The target is a bacterial cytochrome c, with this sequence: MKTLKRACTAAGLFTLAAGLALPLAGRAQERDPDDLIQRGRYLAQVASCNDCHTPGYFMSGGQVPETLWLTGDNFGWRGPWGTTYGSNLRLYLQNLSEEEWIRDARTLRRRPPMPWFNLNIMEEDDLRALYHYIRSLGEPGEPAPAYVPPDQEPATAYARFPSPPPGE

The starting design was a 72-residue minibinder: QSTEEILENGSVELYDPKKDYRVYLPLNPDRVTEEILKKARKFRSNYVKISDDELDELIYDFILRVRVMFFQ

Backbone model:
Amino acid sequence: MKTLKRACTAAGLFTLAAGLALPLAGRAQERDPDDLIQRGRYLAQVASCNDCHTPGYFMSGGQVPETLWLTGDNFGWRGPWGTTYGSNLRLYLQNLSEEEWIRDARTLRRRPPMPWFNLNIMEEDDLRALYHYIRSLGEPGEPAPAYVPPDQEPATAYARFPSPPPGE
Amino acid sequence: QSTEEILENGSVELYDPKKDYRVYLPLNPDRVTEEILKKARKFRSNYVKISDDELDELIYDFILRVRVMFFQ
């Protein structure tokens, strides 16, 4: 072992070290909009916003460029409720203030498969982080397709659940 | 029909009207056959090229996620 990293410590530097203030850009006092954006990006992934709100995310195992993230999807989710689509979240948040978003997130209801009940309980700081991240993304593009009532056939590809038993 | 009956005996129907193509994925993953996997591979994403084995794993994952999304 080389000894030393000792260097360790460099003690000398300890610069000040100690713990540093070393020019680590990420000093805590710098918790600003960029920190919210980084946390929002993480939350969008782990809260599974991309699964339905990013085109092709589900069937690619998440291998979709961020330039397409959260722009909505034209793959429908069909069931007794009709056919729903993951909406374009960039477009949705474009015209909301942060406070309007938090209010919406706490109270919205959606048709399946959107897990609105999980969104209703998300921590306010996490909702703020999502807001700033999604607002930082590029051009929103077009709306996702509109809801299709149960008595109409959607024009798009879809997954229907529950469906009749496999027959042929 | 009870939740248990739907999860045991039901399916998710995948349909692409542009291809006029339809496949039924059993909600019980133990009932997925090689023939069903072969048919389901046609619904893969255009954003990534992956092996058939990896795509089969994504098809199973899709079934499990549908189960969770509708029967949490």

The site had two main parts. The binder's first strand paired with a target strand running from Tyr158 to Phe161, while its second and third helices lay against a largely nonpolar surface that included the target's Phe58, Met59, Trp77 and Pro113. All structures and binding outcomes described here were computed, and none was checked by experiment. Each round swapped binder residues in the best design so far, called the reference.

Round 1 changed leucine 14 to glutamate and leucine 55 to arginine, and the predicted effect was strongly negative. Leu14 had rested on the target's Ala159, while Leu55 only grazed Met59. With both leucines replaced by charged residues, the binder could not be placed reliably, perhaps because a carboxylate suits the small nonpolar Ala159 poorly.

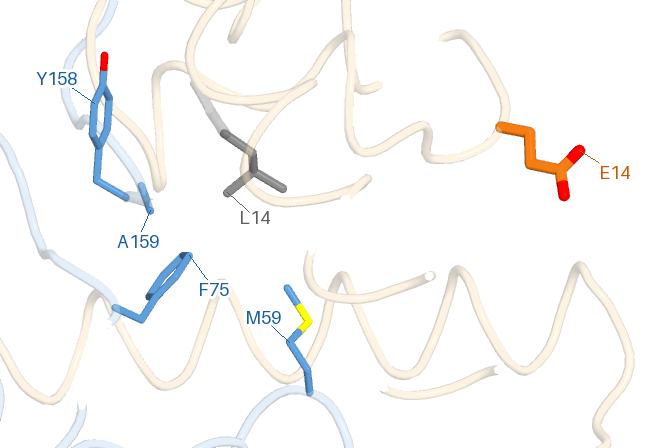
Leucine 14 to glutamate, overlaid on the earlier pose near Tyr158 and Ala159, with the old side chain gray, the new one orange and target residues blue. The close-ups each come from a single predicted structure, whose polar contacts are dashed; the text follows the consensus of the predictions, so the two can differ.

In round 2, glutamate 13 to valine and phenylalanine 70 to methionine were predicted to weaken binding greatly. Glu13 had met the target's Arg160 through a backbone hydrogen bond, packing and a salt bridge, and Phe70 had leaned on Phe161. No dependable pose emerged, so the loss could not be traced to either swap.

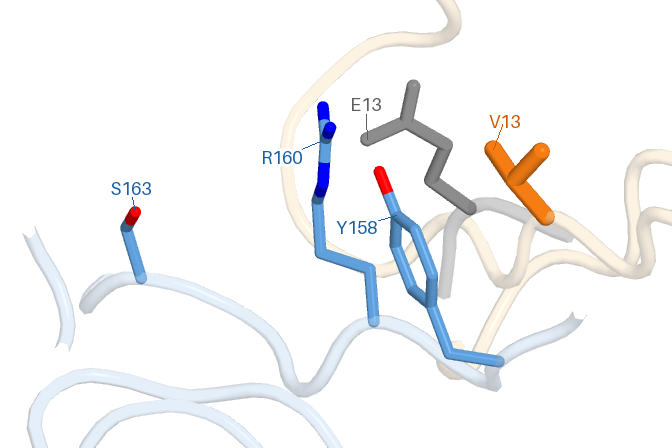
Glutamate 13 to valine, beside the target's Tyr158, Arg160 and Ser163.

Round 3 combined phenylalanine 62 to alanine with valine 66 to arginine, giving a much poorer predicted binder. From the third helix, Phe62 had reached the target's Phe58, Met59 and Trp77, but alanine reached only Phe58. Arg66 kept valine's contact with Phe161, while the binder's Met69 lost Trp77 and Pro113. Removing the ring probably hollowed out this hydrophobic cluster.

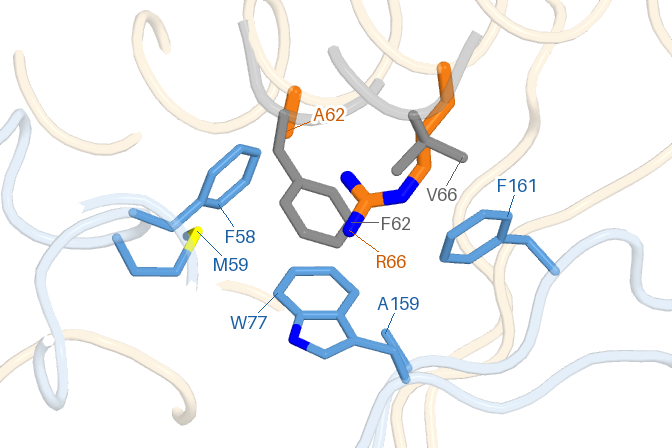
Phenylalanine 62 to alanine and valine 66 to arginine, with the target's Phe58, Met59, Trp77 and Phe161.

Round 4 swapped serine 11 to valine and arginine 65 to lysine, which was predicted to strengthen binding. Val11 kept the backbone-to-backbone hydrogen bond with the target's Ser163 and, in place of serine's second hydrogen bond, packed against Ser163 and Pro165. Lys65 stayed on Phe58 but lacked arginine's salt bridge to Asp51. The added nonpolar contact may have outweighed the lost polar ones. This design became the reference.

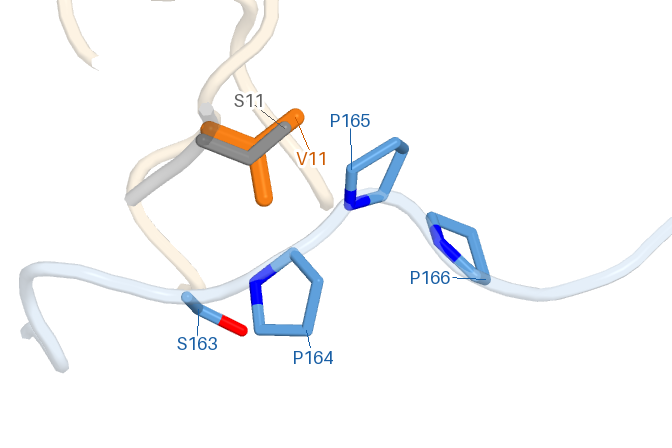
Serine 11 to valine, alongside the target's Ser163 to Pro166.

For round 5, arginine 44 to leucine and lysine 65 to tyrosine, the predicted effect was negative. Leu44 still touched the target's Met59 but could not make arginine's hydrogen bond to its backbone. Tyr65 remained on Phe58, while the binder's Met69 lost Trp77 and Val12 lost Ala159, hinting at a disturbed fit.

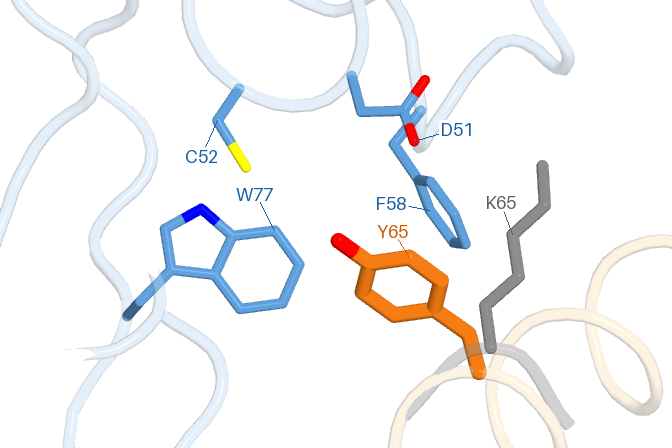
Lysine 65 to tyrosine, near the target's Asp51, Phe58 and Trp77.

Round 6, leucine 14 to lysine and arginine 44 to phenylalanine, was predicted to impair binding severely. Phe44 held on to the target's Met59 without the hydrogen bond, but Lys14 found no lasting partner. The binder shifted, and its Val12 and Pro17 left Ala159 and Ala157. A charge at position 14 again seemed a likely culprit.

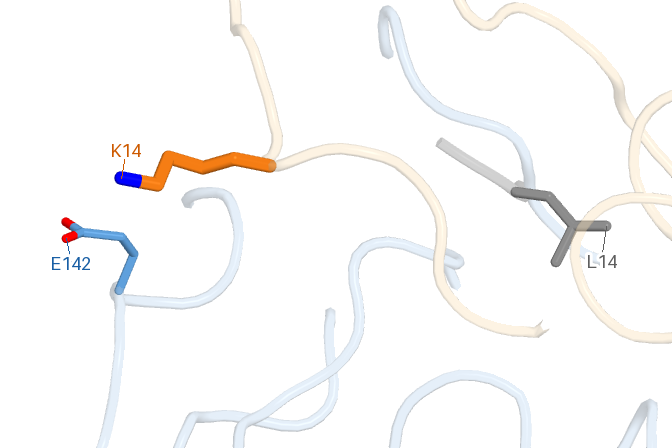
Leucine 14 to lysine, with the old binder overlaid on the new pose and the target's Glu142 shown.

In round 7, tyrosine 24 to glutamate and methionine 69 to lysine made a poorer predicted binder. Glu24, on the second strand, lost tyrosine's contact with the target's Pro166. Lys69 gained a salt bridge to Asp51 but abandoned Phe58, Trp77 and Pro113. The ion pair apparently did not repay the lost packing.

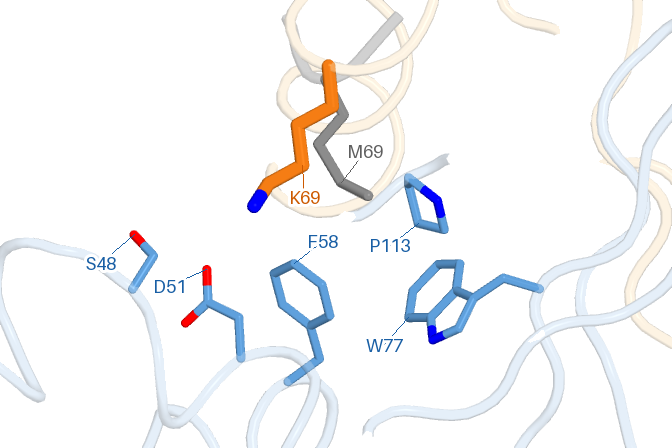
Methionine 69 to lysine, among the target's Asp51, Phe58, Trp77 and Pro113.

Round 8 took tyrosine 15 to valine and arginine 22 to methionine, and was predicted to weaken binding. Val15 preserved both the backbone hydrogen bond and the packing with the target's Tyr158, while Met22 lost arginine's faint touch there. Valine may simply have covered less of that ring than tyrosine had.

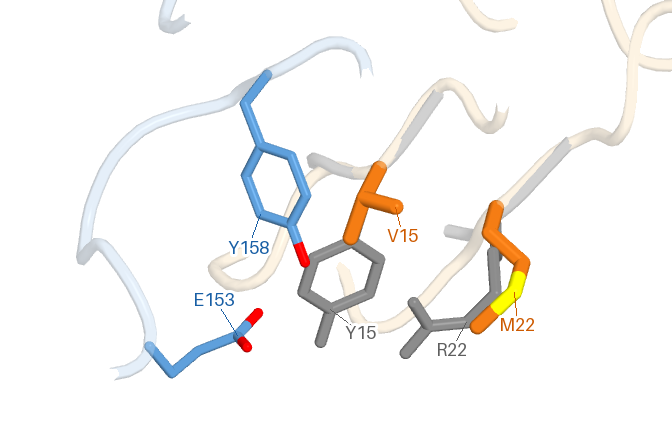
Tyrosine 15 to valine and arginine 22 to methionine, by the target's Glu153 and Tyr158.

With valine 11 to asparagine and phenylalanine 62 to leucine, round 9 had a sharply negative predicted effect. Asn11 retained the backbone bond to the target's Ser163 but no longer packed on it or Pro165. Leu62 kept Phe58 and Trp77 yet missed Met59. Both swaps thinned the packing, and either could have been responsible.

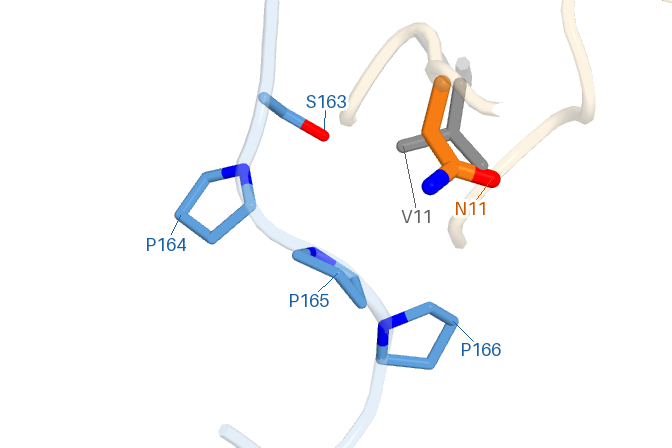
Valine 11 to asparagine, next to the target's Ser163 and Pro165.

Round 10 tried leucine 14 to glutamine and phenylalanine 62 to tyrosine, yielding a far poorer predicted binder. Gln14 merely brushed the target's Tyr158 and Ala159. Tyr62 held Phe58 and Met59 but lost Trp77. Each swap put a polar group against a nonpolar surface, where shedding water is likely to be costly.

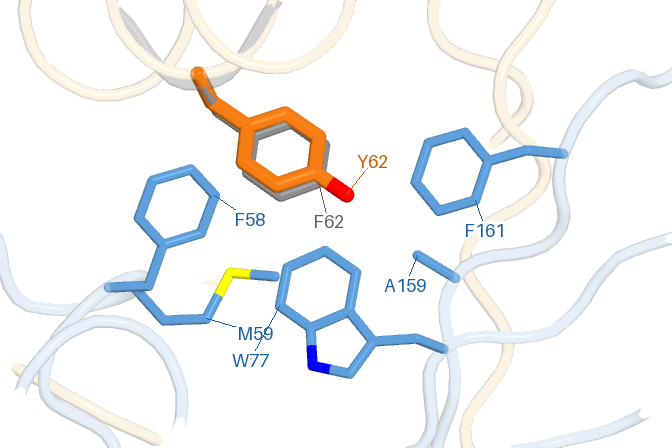
Phenylalanine 62 to tyrosine, facing the target's Phe58, Met59 and Trp77.

Round 11 changed tyrosine 24 to leucine and lysine 65 to arginine, and the pair was predicted to impair binding greatly. Arg65 restored the salt bridge with the target's Asp51. However, Leu24 lost Pro166 and the binder's Val11 lost Pro165, suggesting a looser hold on this proline-rich stretch.

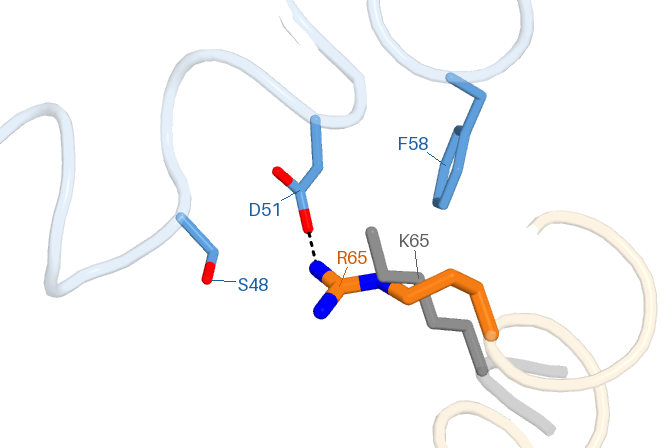
Lysine 65 to arginine, near the target's Ser48, Asp51 and Phe58.

In round 12, tyrosine 24 to arginine accompanied lysine 65 to arginine, and the predicted effect was strongly negative. Arg24 did reach the target's Pro166 and the Asp51 bridge formed, but the binder's Val12 and Pro17 slipped off Ala159 and Ala157. Arginine may be a poor substitute for a ring lying against proline, though the swap at 65 could also have contributed.

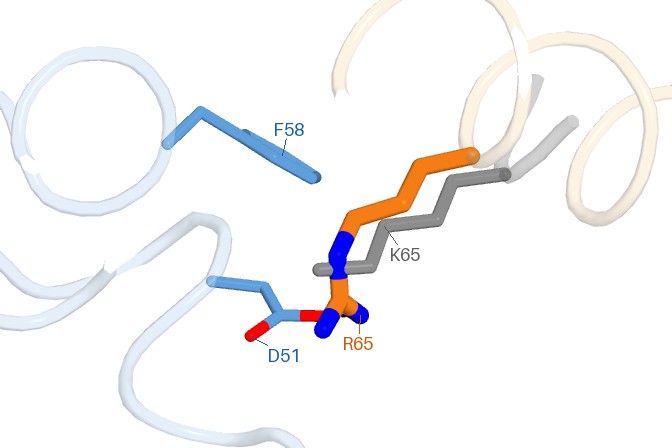
Lysine 65 to arginine, with the target's Asp51 and Phe58.

Round 13, glutamate 13 to lysine and phenylalanine 71 to histidine, left predicted binding about the same. Lys13 kept only the backbone hydrogen bond with the target's Arg160, and His71 lost phenylalanine's contact with Phe161. The binder's Leu27 and Phe70 gained Pro162, which may have compensated. The Arg160 salt bridge thus appeared dispensable, and the reference was kept.

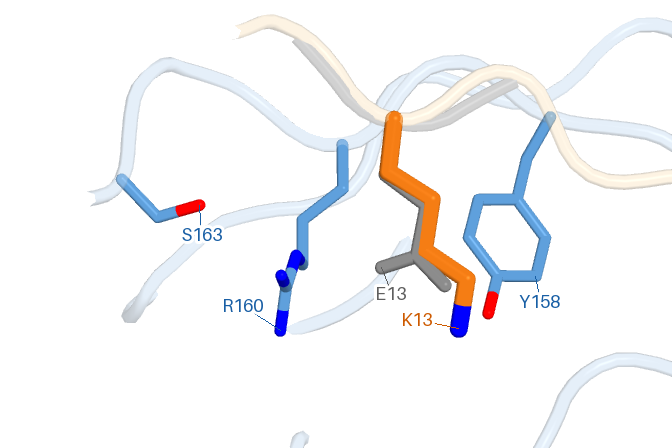
Glutamate 13 to lysine, beside the target's Tyr158, Arg160 and Ser163.

Round 14 paired glutamate 13 to lysine with phenylalanine 62 to aspartate and was predicted to weaken binding drastically. No credible pose was found. Since Lys13 had just been tolerated, the likelier cause was Asp62, which put a negative charge where a ring had packed against the target's Phe58, Met59 and Trp77.

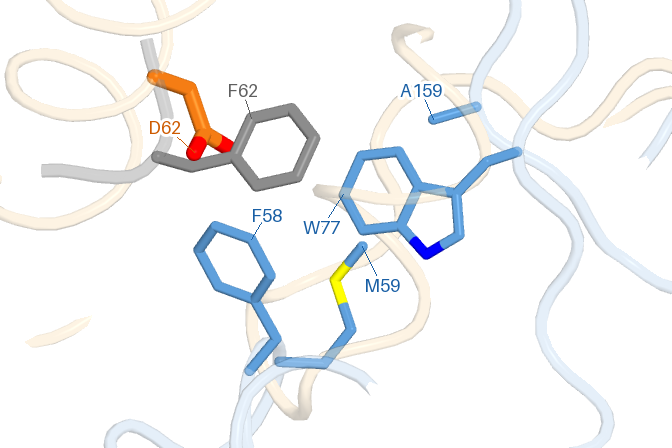
Phenylalanine 62 to aspartate, overlaid on the earlier pose by the target's Phe58, Met59 and Trp77.

In round 15, tyrosine 24 to histidine and phenylalanine 70 to glutamine had an essentially neutral predicted effect. His24 stayed on the target's Pro166, consistent with a preference for a flat ring there. Of the partners Phe70 had in the reference, Gln70 kept Phe161 and lost Trp81 and Pro113. The binder's Met69 picked up Phe161, possibly offsetting this. The reference stood.

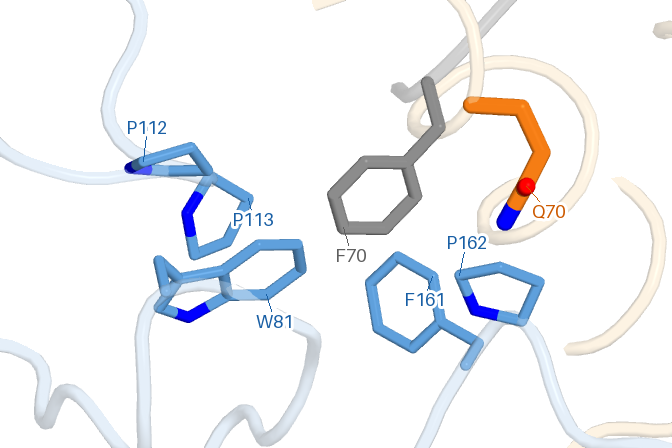
Phenylalanine 70 to glutamine, among the target's Trp81, Pro113 and Phe161.

Round 16 swapped threonine 3 to valine and arginine 44 to phenylalanine, producing a better predicted binder. Position 3, in the first helix, had no steady contact before or after. Phe44 packed on the target's Met59 without arginine's hydrogen bond, and the binder's Gln72 gained Phe117, although Val11 lost its Ser163 backbone bond and Pro165 contact. An aromatic ring plausibly suits methionine, but the contacts did not settle which swap helped. The result also pointed to Lys14 as the problem in round 6. This design became the reference.

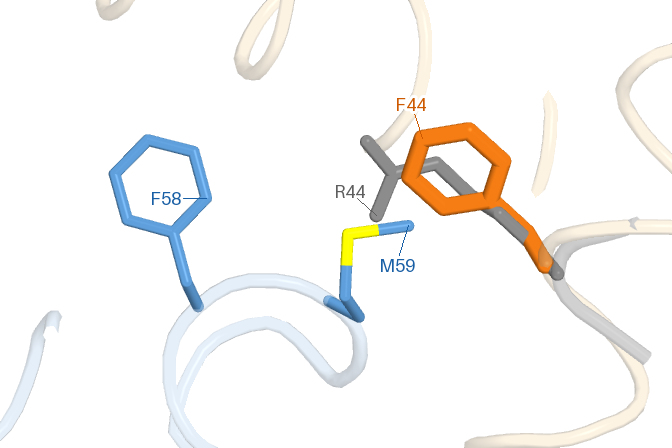
Arginine 44 to phenylalanine, by the target's Phe58 and Met59.

Round 17, serine 51 to aspartate and leucine 58 to arginine, made little difference to predicted binding. The binder's loop position 51 stayed clear of the target. Its Arg58 packed on the target's Met59, whereas leucine had touched Ser60, and nearby contacts were reshuffled with no evident net gain. Neither swap was retained.

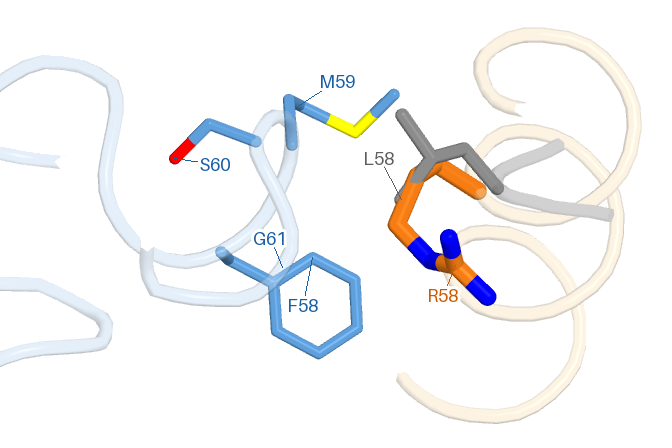
Leucine 58 to arginine, beside the target's Met59, Ser60 and Gly61.

Round 18 changed proline 17 to leucine and phenylalanine 71 to methionine, which was predicted to impair binding. Leu17 traded the target's Thr156 and Ala157 for Ala155, the binder's Asp16 also lost Ala157, and Met71 left Phe161, although Val11 regained its contacts. As losing the ring at 71 had been tolerated before, the rigid proline just past the strand may have mattered more.

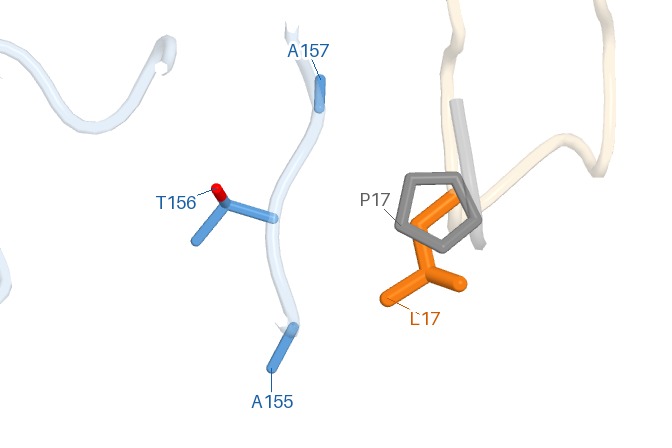
Proline 17 to leucine, along the target's Ala155, Thr156 and Ala157.

In round 19, arginine 22 to histidine and phenylalanine 70 to asparagine left predicted binding roughly unchanged. His22 lost a marginal contact with the target's Tyr158. Asn70 gave up Trp81 and Phe161 but kept Pro113, gained Phe117 and hydrogen-bonded to the backbone of Met114, apparently an even trade. The reference stayed in place.

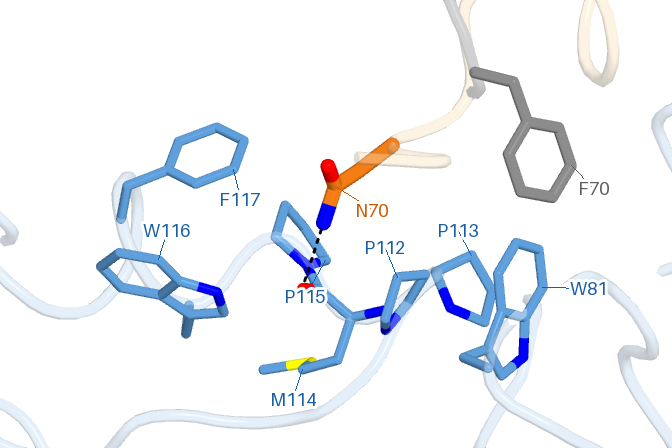
Phenylalanine 70 to asparagine, near the target's Pro113, Met114 and Phe117.

The best design came from round 16 and carried Val3, Val11, Phe44 and Lys65. It had a confidently modelled interface and was a better predicted binder than the start. Its sequence was: QSVEEILENGVVELYDPKKDYRVYLPLNPDRVTEEILKKARKFFSNYVKISDDELDELIYDFILKVRVMFFQ

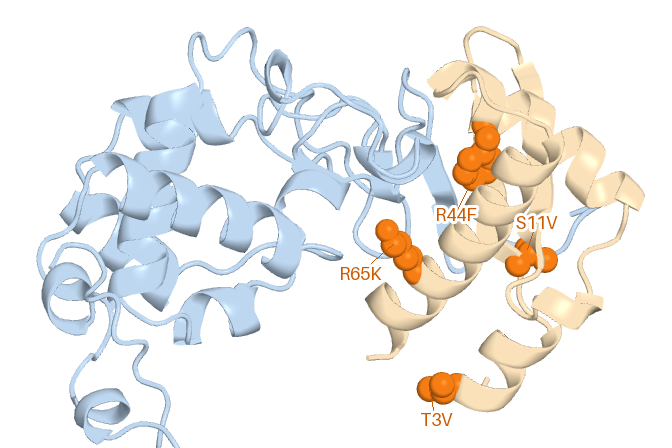
The final complex, with the target pale blue, the binder pale orange and side chains that differ from the start as orange spheres.

For this target, the predictions favor a paired strand backed by close hydrophobic packing, though swaps always came in twos and single-position lessons remain inferences. Along the strand, they favor backbone hydrogen bonds from binder positions 13 and 15 to the target's Arg160 and Tyr158, with valine at 11, leucine at 14 against Ala159, tyrosine at 15 and proline at 17. Position 24 seems to need a ring against Pro166.

On the helices, they favor phenylalanine at 62 and methionine at 69 against the target's surface around Phe58 and Trp77, with phenylalanine at 44 on Met59 and lysine at 65 on Phe58. Binder positions 13, 58, 70 and 71 accepted some polar replacements without gain. The predictions argue against polar or charged side chains at 14, any of the tested replacements for Phe62, and giving up nonpolar packing for a salt bridge to the target's Asp51.